# Antibody Fv mutations against a Bacillota helix-turn-helix regulator

An arginine on one of the target's helices stands out at this site, engaged through both its charged tip and its backbone. The target is a helix-turn-helix transcriptional regulator from Bacillota, possibly a single domain of it, and the binder is an antibody Fv.

Target sequence: MENRIKNLRKPFGLSQHRLGKRSGVTRKTINRIETENTVPTLNVTNDIANALGVCICQVFDLDGTGHYKCLNCNCGNN

Starting Fv: VH: EVQLQQSGPELVKPGASVKISCKASGYGEYISQFNWMKQSPEKSLEWIGEINFRRGTTTDNQKFKAKATLTVDKSSSTAYMQLKSLTSEDSAVYYCARNHGRYWGQGTSVTVSS VL: DIVLTQSPASLAVSLGQRATISCRASESLEFEDHDVLQWYQQKPGQPPKVLIYAASILASGVPARFSGSGSGTDFSLNIHPVEEDDIAMYFCQQFYDDTYTFGGGTKLEIK

The predicted pose of the binder on its target:
């Protein structure tokens, strides 16, 4: 699953370790998700989005288009 | 379009406690960590701590650990900060903020007078 | 804690001139390929407003006459040309460690 985790965390000093602590998962889990080597559960996906402070659609390419927006609502539209 | 609405000004006596609220509203943004800052009239901003809104876990500045308690109410999208054992040194404007300082509340003035 | 030292404490600049505000960190703020420092403007009676994040990236809706530069421990906020609307306090803040700290602030006035 394509994602923008790296682009969203780096400018604010969030290492994979610090993001993991805020998300309730290990750094290894963050790295596997960030590098597309695993697909996160819904709870982990939601925890990461909350830790980054943005809508889940802005973090993950949920519809496969690479636009990072939800066609059914305004989230990720910005 | 995220808005943070804080509770109104507080005038209190030394030794009292006060609880400041910060209600988040707005469209299209996830509720993230709430951060709390203190701004004294002649001092820079000081970071008090942050609370993860979803998990309720906190990271505190050790300087404020005994002074401030951070909580959240998920149902009302509101974060709270309780300041206890107030002294004149606690007189300040207190801010909540989100998204690495992208969104700030309007501030809550706390005045501690004998 | 990382100490941020701003200079000058106050600055008077003629309209249309350049204002330069310095922020020096007691430790490097470099995180991977970014310097994690933010600049804020605060007008009287208002909360702070972010101008620059990651040392040099202009925040959305902020005029291009604001710019940030520097790396490691030495950072600058530049305002050129200075306009009357820029009368405010300016602060730097670091996000490098978990105990966030602010600079002491710089007051900008028009002479």
């Amino acid at each position: 699953m394509e994602n923008r985790i790296k682009n969203l965390r780096k400018p604010f000093g969030l290492s994979q370790h610090r993001l993991g602590k805020r998300s309730g998962v290990t750094r290894k889990t963050i790295n596997r998700i960030e590098t597309e080597n695993t697909v996160p559960t819904l709870n982990v996906t939601n925890d990461i989005a909350n830790a980054l402070g943005v809508c889940i659609c802005q973090v993950f390419d949920l519809d496969g288009t690479g636009h990072y927006k939800c066609l059914n609502c305004n989230c990720g539209n910005n | 379009e995220v808005q943070l609405q804080q509770s109104g000004p507080e005038l209190v006596k030394p030794g009292a406690s006060v609880k400041i609220s910060c209600k988040a509203s707005g469209y299209g943004e996830y509720i993230s960590q709430f951060n709390w800052m203190k701004q004294s009239p002649e001092k820079s901003l000081e970071w008090i701590g942050e609370i993860n809104f979803r998990r309720g876990t906190t990271t505190d500045n050790q300087k404020f650990k005994a002074k401030a308690t951070l909580t959240v109410d998920k149902s009302s999208s509101t974060a709270y900060m309780q300041l206890k054992s107030l002294t004149s040194e606690d007189s300040a404007v207190y801010y909540c903020a989100r998204n690495h300082g992208r969104y700030w509340g309007q501030g809550t003035s706390v005045t501690v007078s004998s | 804690d990382i100490v941020l030292t701003q200079s000058p404490a106050s600055l008077a600049v003629s309209l249309g001139q350049r204002a330069t505000i310095s922020c020096r960190a007691s430790e490097s703020l470099e995180f991977e390929d970014h310097d994690v420092l933010q600049w804020y403007q605060q007008k009287p009676g208002q909360p702070p407003k972010v101008l620059i994040y990651a040392a040099s990236i202009l925040a959305s809706g902020v005029p291009a006459r604001f710019s940030g530069s520097g790396s490691g421990t030495d950072f600058s906020l530049n305002i050129h040309p200075v306009e009357e609307d820029d009368i405010a306090m300016y602060f730097c803040q670091q996000f490098y460690d978990d105990t966030y700290t602010f600079g002491g602030g710089t007051k900008l006035e028009i002479k």

All structures and binding changes here come from computational prediction, and none from experiment. Numbering runs sequentially along each chain rather than following an antibody scheme. Binder residues are marked heavy or light, and unmarked residues belong to the target. Each mutant is compared with the parent sequence, the best design up to that point.

## 1. Heavy E29Y and R55F

Heavy E29Y with R55F is expected to help. In CDR-H2, heavy R55 lies against G24, whereas the phenylalanine covers both S23 and G24. A flat ring plausibly suits the backbone that a glycine leaves exposed. Heavy position 29 makes no lasting contact before or after, though its effect cannot be separated out. Both mutations enter the parent sequence.

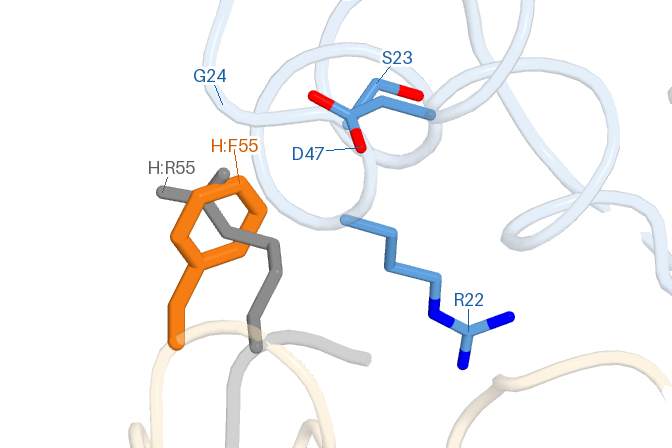
Heavy R55F beside target S23 and G24, with the old side chain gray, the new one orange and target residues blue. Only one of the repeated predictions is pictured each time, with dashes for its possible hydrogen bonds; the discussion ignores those that don't recur across predictions.

## 2. Heavy R102H and light F95W

Combining heavy R102H with light F95W gives what is expected to be a weaker binder. Both CDR3 positions lose a hydrogen bond: heavy R102 to the N78 backbone, and the light F95 backbone to R18. The histidine only brushes F12, and the tryptophan grazes F12 and R22. Heavy N99 also loses its bond to G53, so the new rings may unsettle neighboring loops.

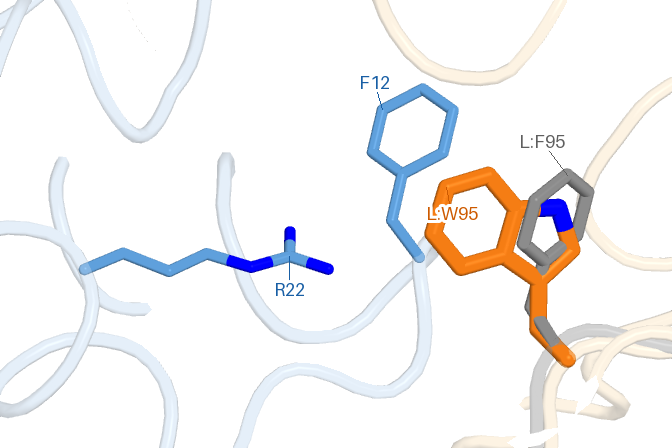
Light F95W with target F12 and R22.

## 3. Heavy R54Y and F55L

The CDR-H2 pair heavy R54Y and F55L is predicted to be damaging. Heavy R54 forms a salt bridge with D47, which the uncharged tyrosine gives up to rest against N50. Leucine only skims the S23 and G24 surface that the phenylalanine covers. Either loss could explain the result.

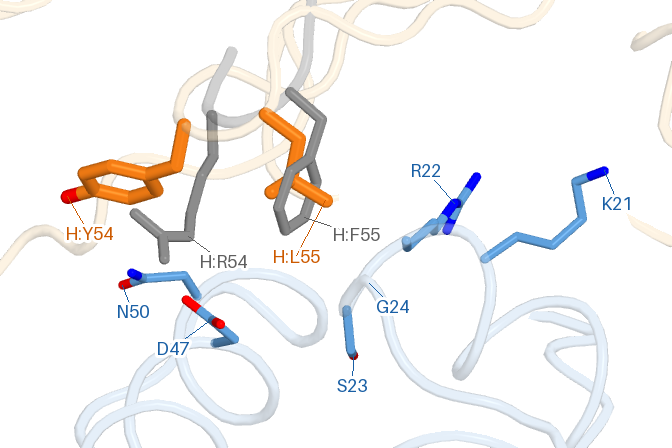
Heavy R54Y and F55L near target S23, G24, D47 and N50.

## 4. Light Y96K and D98E

In CDR-L3, light Y96K with D98E is predicted to be advantageous. Light position 96 has only glancing contact with R18 either way. Glutamate at light 98 keeps the salt bridge to R18 and, being one methylene longer, also lies along the arginine. Light Y100 settles against R18 too. This closer fit may account for the gain, and both mutations are carried forward.

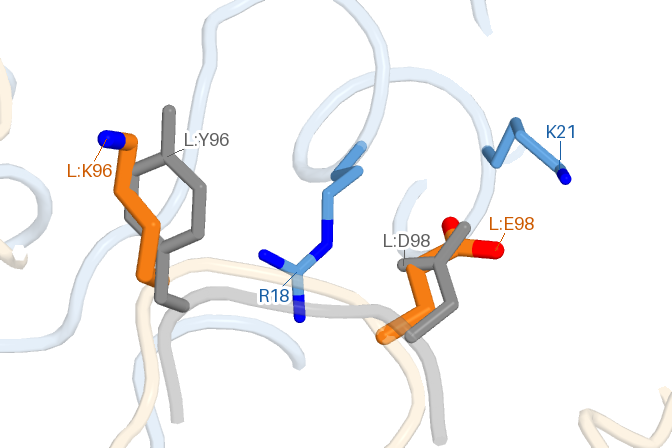
Light Y96K and D98E with target R18 and K21.

## 5. Heavy Q33N, light F31L and D33G

Together, heavy Q33N, light F31L and light D33G are expected to hurt badly. Light F31 in CDR-L1 spreads across K10, G13, L14 and S15, while leucine reaches only G13. Heavy N33 still meets R22, and light G33 gives up only a faint contact with K10. The shrunken footprint at light 31 is the likeliest cause.

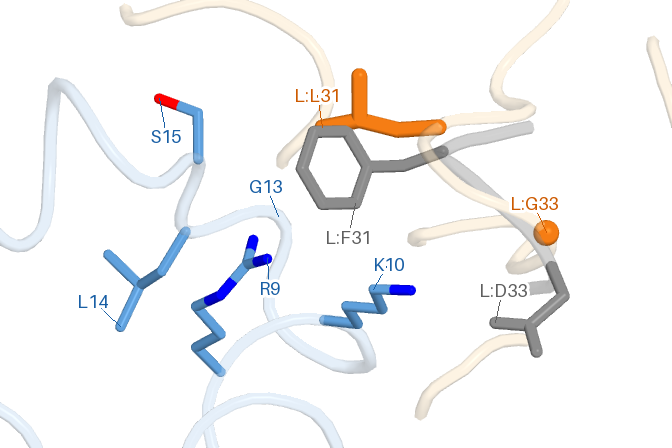
Light F31L and D33G beside target K10, G13, L14 and S15.

## 6. Heavy Q33N and F53L

The mutant carrying heavy Q33N and F53L is expected to be a weaker binder. Heavy position 33 stays against R22, and heavy 53 has no persistent target contact in either form. Elsewhere, heavy Y30 leaves V54 and C55, and light E98 loosens against R18. An indirect change in loop shape is possible.

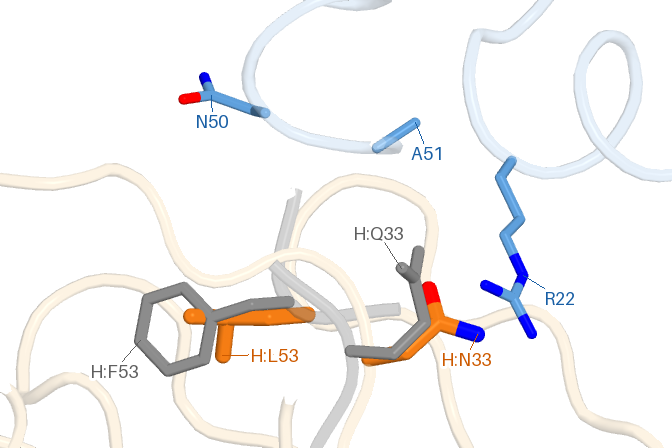
Heavy Q33N and F53L near target R22, N50 and A51.

## 7. Heavy N99Q and H100M

Changing CDR-H3 by heavy N99Q and H100M is expected to hurt. Glutamine preserves the asparagine's hydrogen bond to the G53 backbone, and methionine sits against F12 as the histidine does. The contacts do not explain the decline.

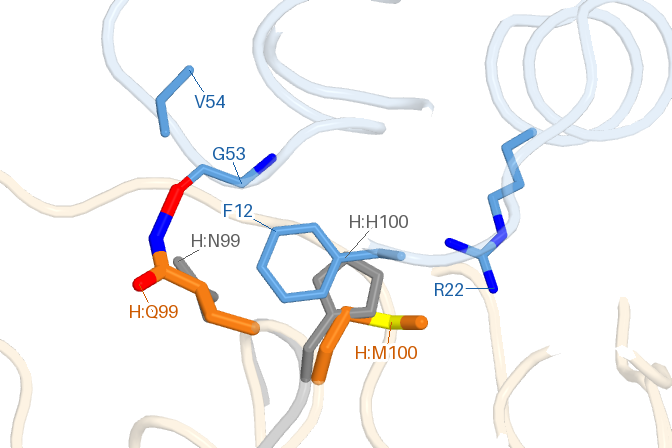
Heavy N99Q and H100M with target F12 and G53.

## 8. Heavy I31S, light H34Y and F95L

Heavy I31S, light H34Y and light F95L yield what is expected to be a stronger binder. Light Y34 keeps the contacts with K10 and P11, and light L95 keeps the one with F12. Heavy position 31 remains marginal, but its neighbors change. Heavy S32 gains a backbone-to-backbone hydrogen bond with N50, and heavy Y29 meets C55 and C75 as heavy Y30 withdraws from V54 and C55.

The smaller serine may let CDR-H1 reseat, although no mutation is tested alone. All three join the parent sequence.

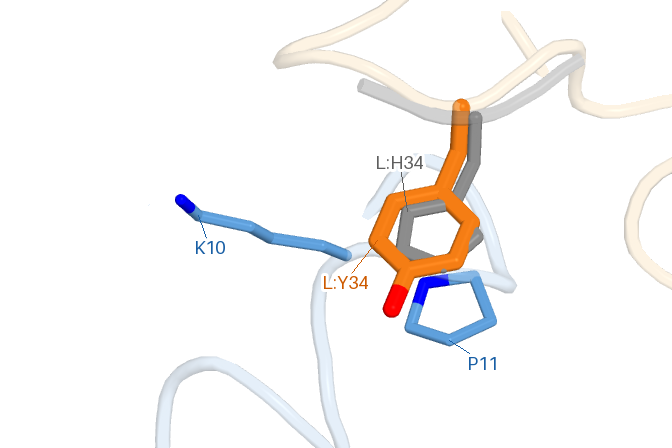
Light H34Y against target K10 and P11.

## 9. Heavy Y30V and R54K

Heavy Y30V with R54K is predicted to be tolerated, with no clear gain, so the parent sequence stays. Heavy position 30 now only grazes N50 and G53, whether tyrosine or valine. Lysine retains the salt bridge to D47, suggesting that positive charge matters more at heavy 54 than the particular group carrying it.

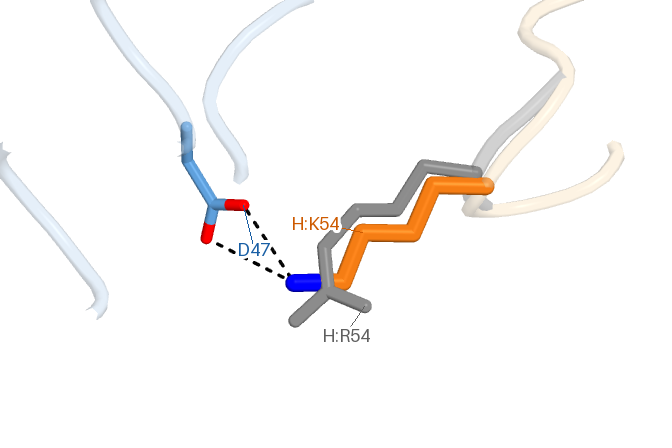
Heavy R54K facing target D47.

## 10. Heavy Y30V and light D33G

Little change in binding is expected from heavy Y30V with light D33G. Heavy position 30 remains peripheral, and light 33 holds no stable contact before or after. Heavy E50 gains a salt bridge with R18 while light Y100 loses its hydrogen bond to R22, changes that may offset each other.

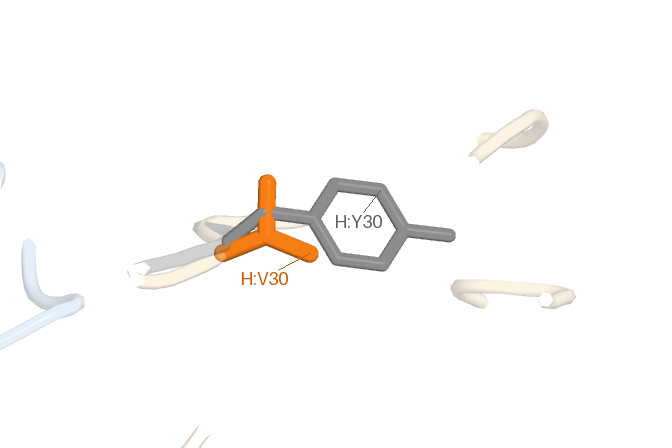
Heavy Y30V, with no target residue near enough to be drawn.

## 11. Heavy Q33N, light D33G and L37V

The set of heavy Q33N, light D33G and light L37V is predicted to be neutral. The shorter amide at heavy 33 still reaches R22, and neither light position engages the target steadily. Although the parent sequence has changed since, this points toward light F31L as the problem in mutant 5 and heavy F53L in mutant 6.

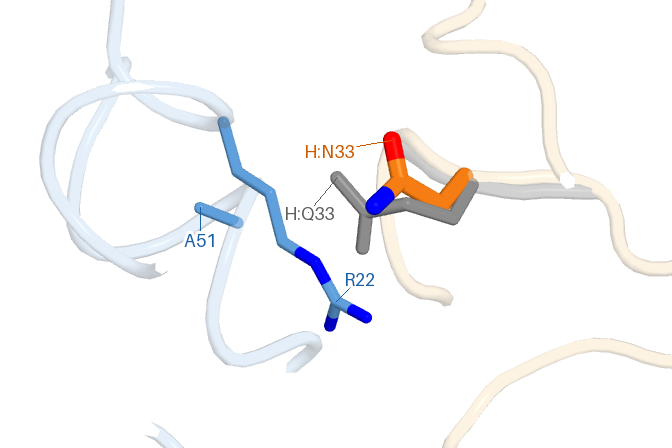
Heavy Q33N with target R22 and A51.

## 12. Heavy G28T and light F31Q

Heavy G28T and light F31Q are predicted to be tolerated, without improving on the parent sequence. Heavy position 28 loses only a slight touch on N78. Glutamine at light 31 gives up the ring's contacts with K10, L14 and S15, but stays against G13 and hydrogen bonds to its backbone. That bond, which leucine cannot make, may compensate for the lost surface.

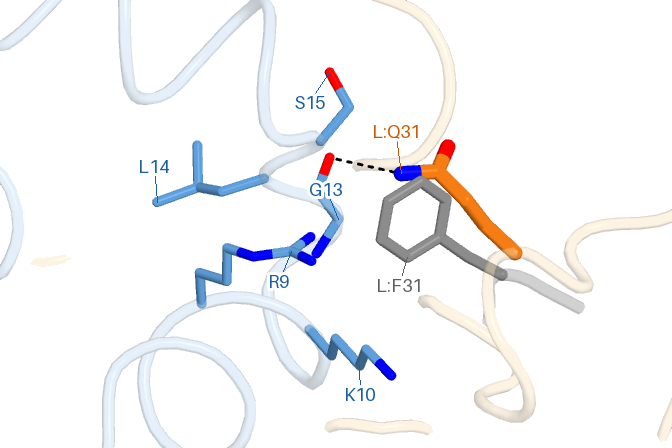
Light F31Q beside target K10, G13, L14 and S15.

## 13. Heavy F55H and T59Y

Pairing heavy F55H with T59Y is predicted to be damaging. The smaller, more polar histidine makes only loose contact with S23 and G24, much as leucine does in mutant 3. Heavy Y59 reaches R18, which the threonine does not, but light E98 no longer lies along that arginine. Poorer coverage at heavy 55 and competition around R18 are both plausible causes.

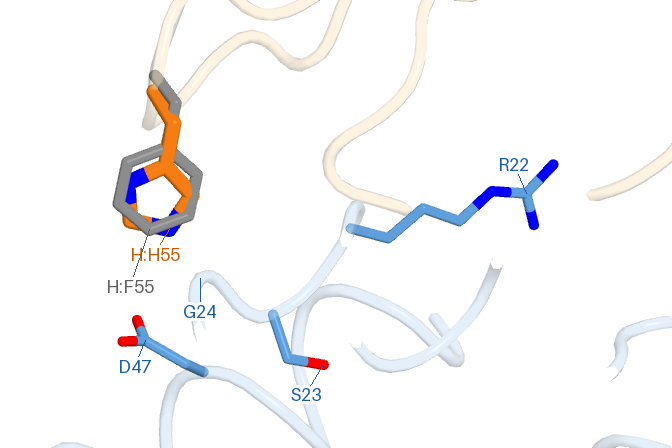
Heavy F55H near target R22, S23, G24 and D47.

## 14. Heavy Q33E and R54D, light F31L

With heavy Q33E, heavy R54D and light F31L, the Fv is expected to be a much weaker binder. Heavy E33 adds a salt bridge to R22. Heavy D54 hydrogen bonds to N50, but puts a negative charge beside D47 where a salt bridge used to be. Light L31 holds only S15, and light E32 lets go of K10. Repulsion and lost coverage probably outweigh the new bonds.

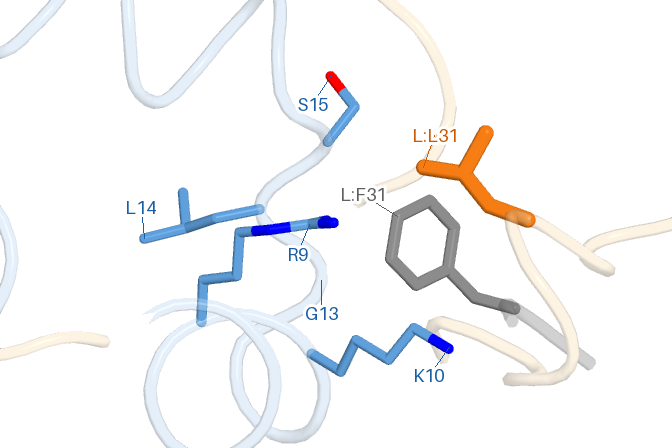
Light F31L with target K10, G13, L14 and S15.

## 15. Heavy S31A, light Y34I and V36P

Binding is expected to stay about level with heavy S31A, light Y34I and light V36P. Heavy position 31 remains at the fringe. Both light mutations lose P11, but the isoleucine keeps K10 and the proline keeps F12 and G13. The P11 contacts from these positions therefore look dispensable.

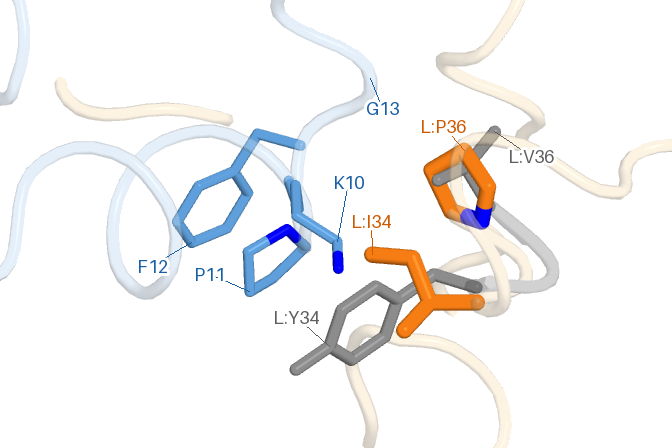
Light Y34I and V36P along target K10, P11, F12 and G13.

## 16. Heavy S32D and N99R

Introducing heavy S32D and N99R is expected to hurt. The aspartate loses the serine's backbone hydrogen bond with N50, and heavy Y29 comes away from C55 and C75, undoing contacts gained in mutant 8. Heavy R99 still bonds to the G53 backbone. Displacement of CDR-H1 is a reasonable explanation, though the bulkier arginine may contribute.

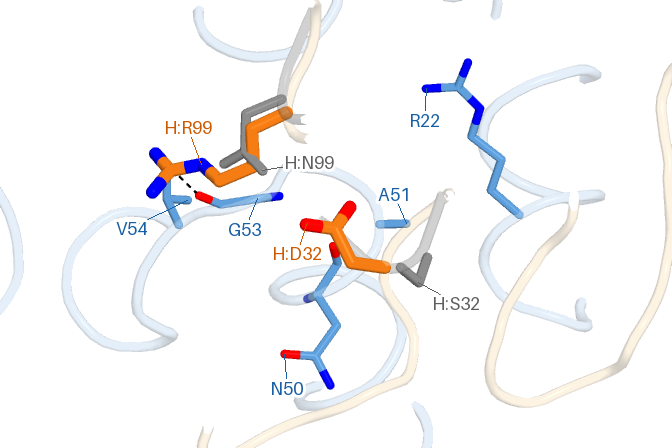
Heavy S32D and N99R near target N50 and G53.

## 17. Light V36A and Y100N

Light V36A with Y100N is predicted to be severely damaging. Light V36 touches P11, F12 and G13, whereas alanine only grazes G13. Light Y100 hydrogen bonds to both R18 and R22, and the shorter asparagine bonds to neither. Both replacements seem too small to reach their partners, and their shares of the loss are unresolved.

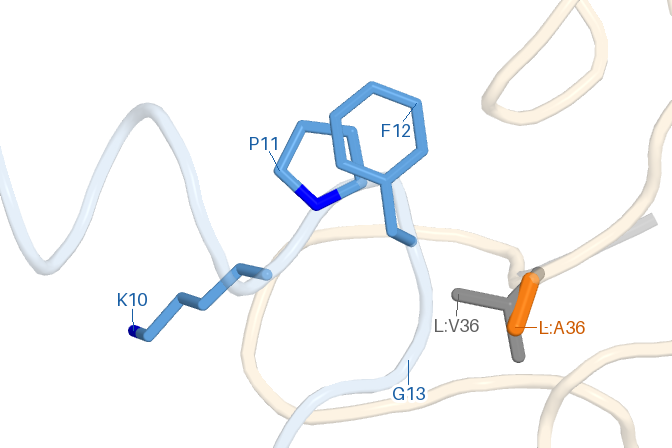
Light V36A beside target P11, F12 and G13.

## 18. Heavy N99G, light F31L and I57K

A weaker binder is expected from heavy N99G, light F31L and light I57K. Glycine removes the hydrogen bond to G53. Leucine again retains only G13, and light E32 loses its salt bridge to K10. Light position 57 has no regular contact either way, so the other two mutations are the likelier causes.

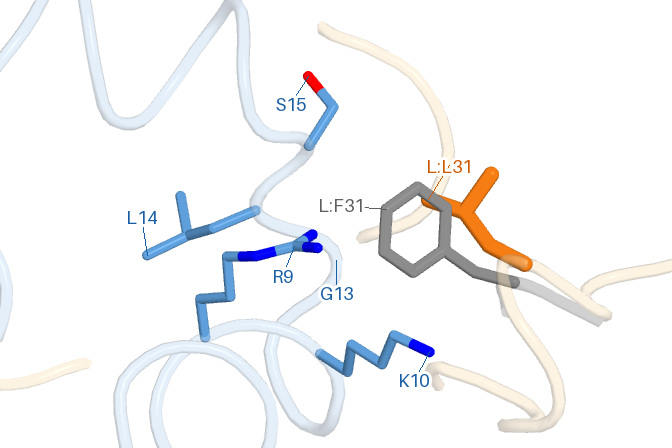
Light F31L near target K10, G13, L14 and S15.

## The best design

Mutant 8 is the best overall, carrying heavy E29Y, I31S and R55F with light H34Y, F95L, Y96K and D98E. It is expected to be a far stronger binder than the starting Fv, and its interface is modelled with confidence.

Final Fv: VH: EVQLQQSGPELVKPGASVKISCKASGYGYYSSQFNWMKQSPEKSLEWIGEINFRFGTTTDNQKFKAKATLTVDKSSSTAYMQLKSLTSEDSAVYYCARNHGRYWGQGTSVTVSS VL: DIVLTQSPASLAVSLGQRATISCRASESLEFEDYDVLQWYQQKPGQPPKVLIYAASILASGVPARFSGSGSGTDFSLNIHPVEEDDIAMYFCQQLKDETYTFGGGTKLEIK

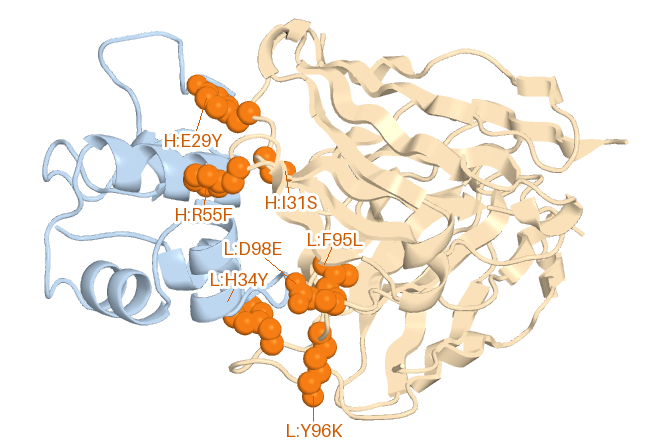
The final complex, with the target pale blue, the binder pale orange and side chains that differ from the start as orange spheres.

## What this target wants

The predictions favor acidic partners for the target's basic residues: light E32 for R9 and K10, light E98 for R18, and heavy E50 for R22. Light Y100 links the latter two arginines through hydrogen bonds. Opposite D47, heavy 54 does best with arginine or lysine.

Exposed glycines appear to suit broad rings or backbone hydrogen bonds. Phenylalanine is favored at heavy 55 over G24, phenylalanine or glutamine at light 31 over G13, and asparagine at heavy 99 beside G53. Around F12, valine or proline serves at light 36, alongside light L95 and heavy H100. In CDR-H1, small residues at heavy 31 and 32 accompany the backbone bond to N50 and the placement of heavy Y29 against the cysteines. Heavy 30 and light 33 are permissive.

Since mutations come in groups, the warnings are inferences. The predictions argue against an acid facing D47, leucine at light 31, leucine or histidine at heavy 55, longer side chains or glycine at heavy 99, and shrinking light 36 and 100 together.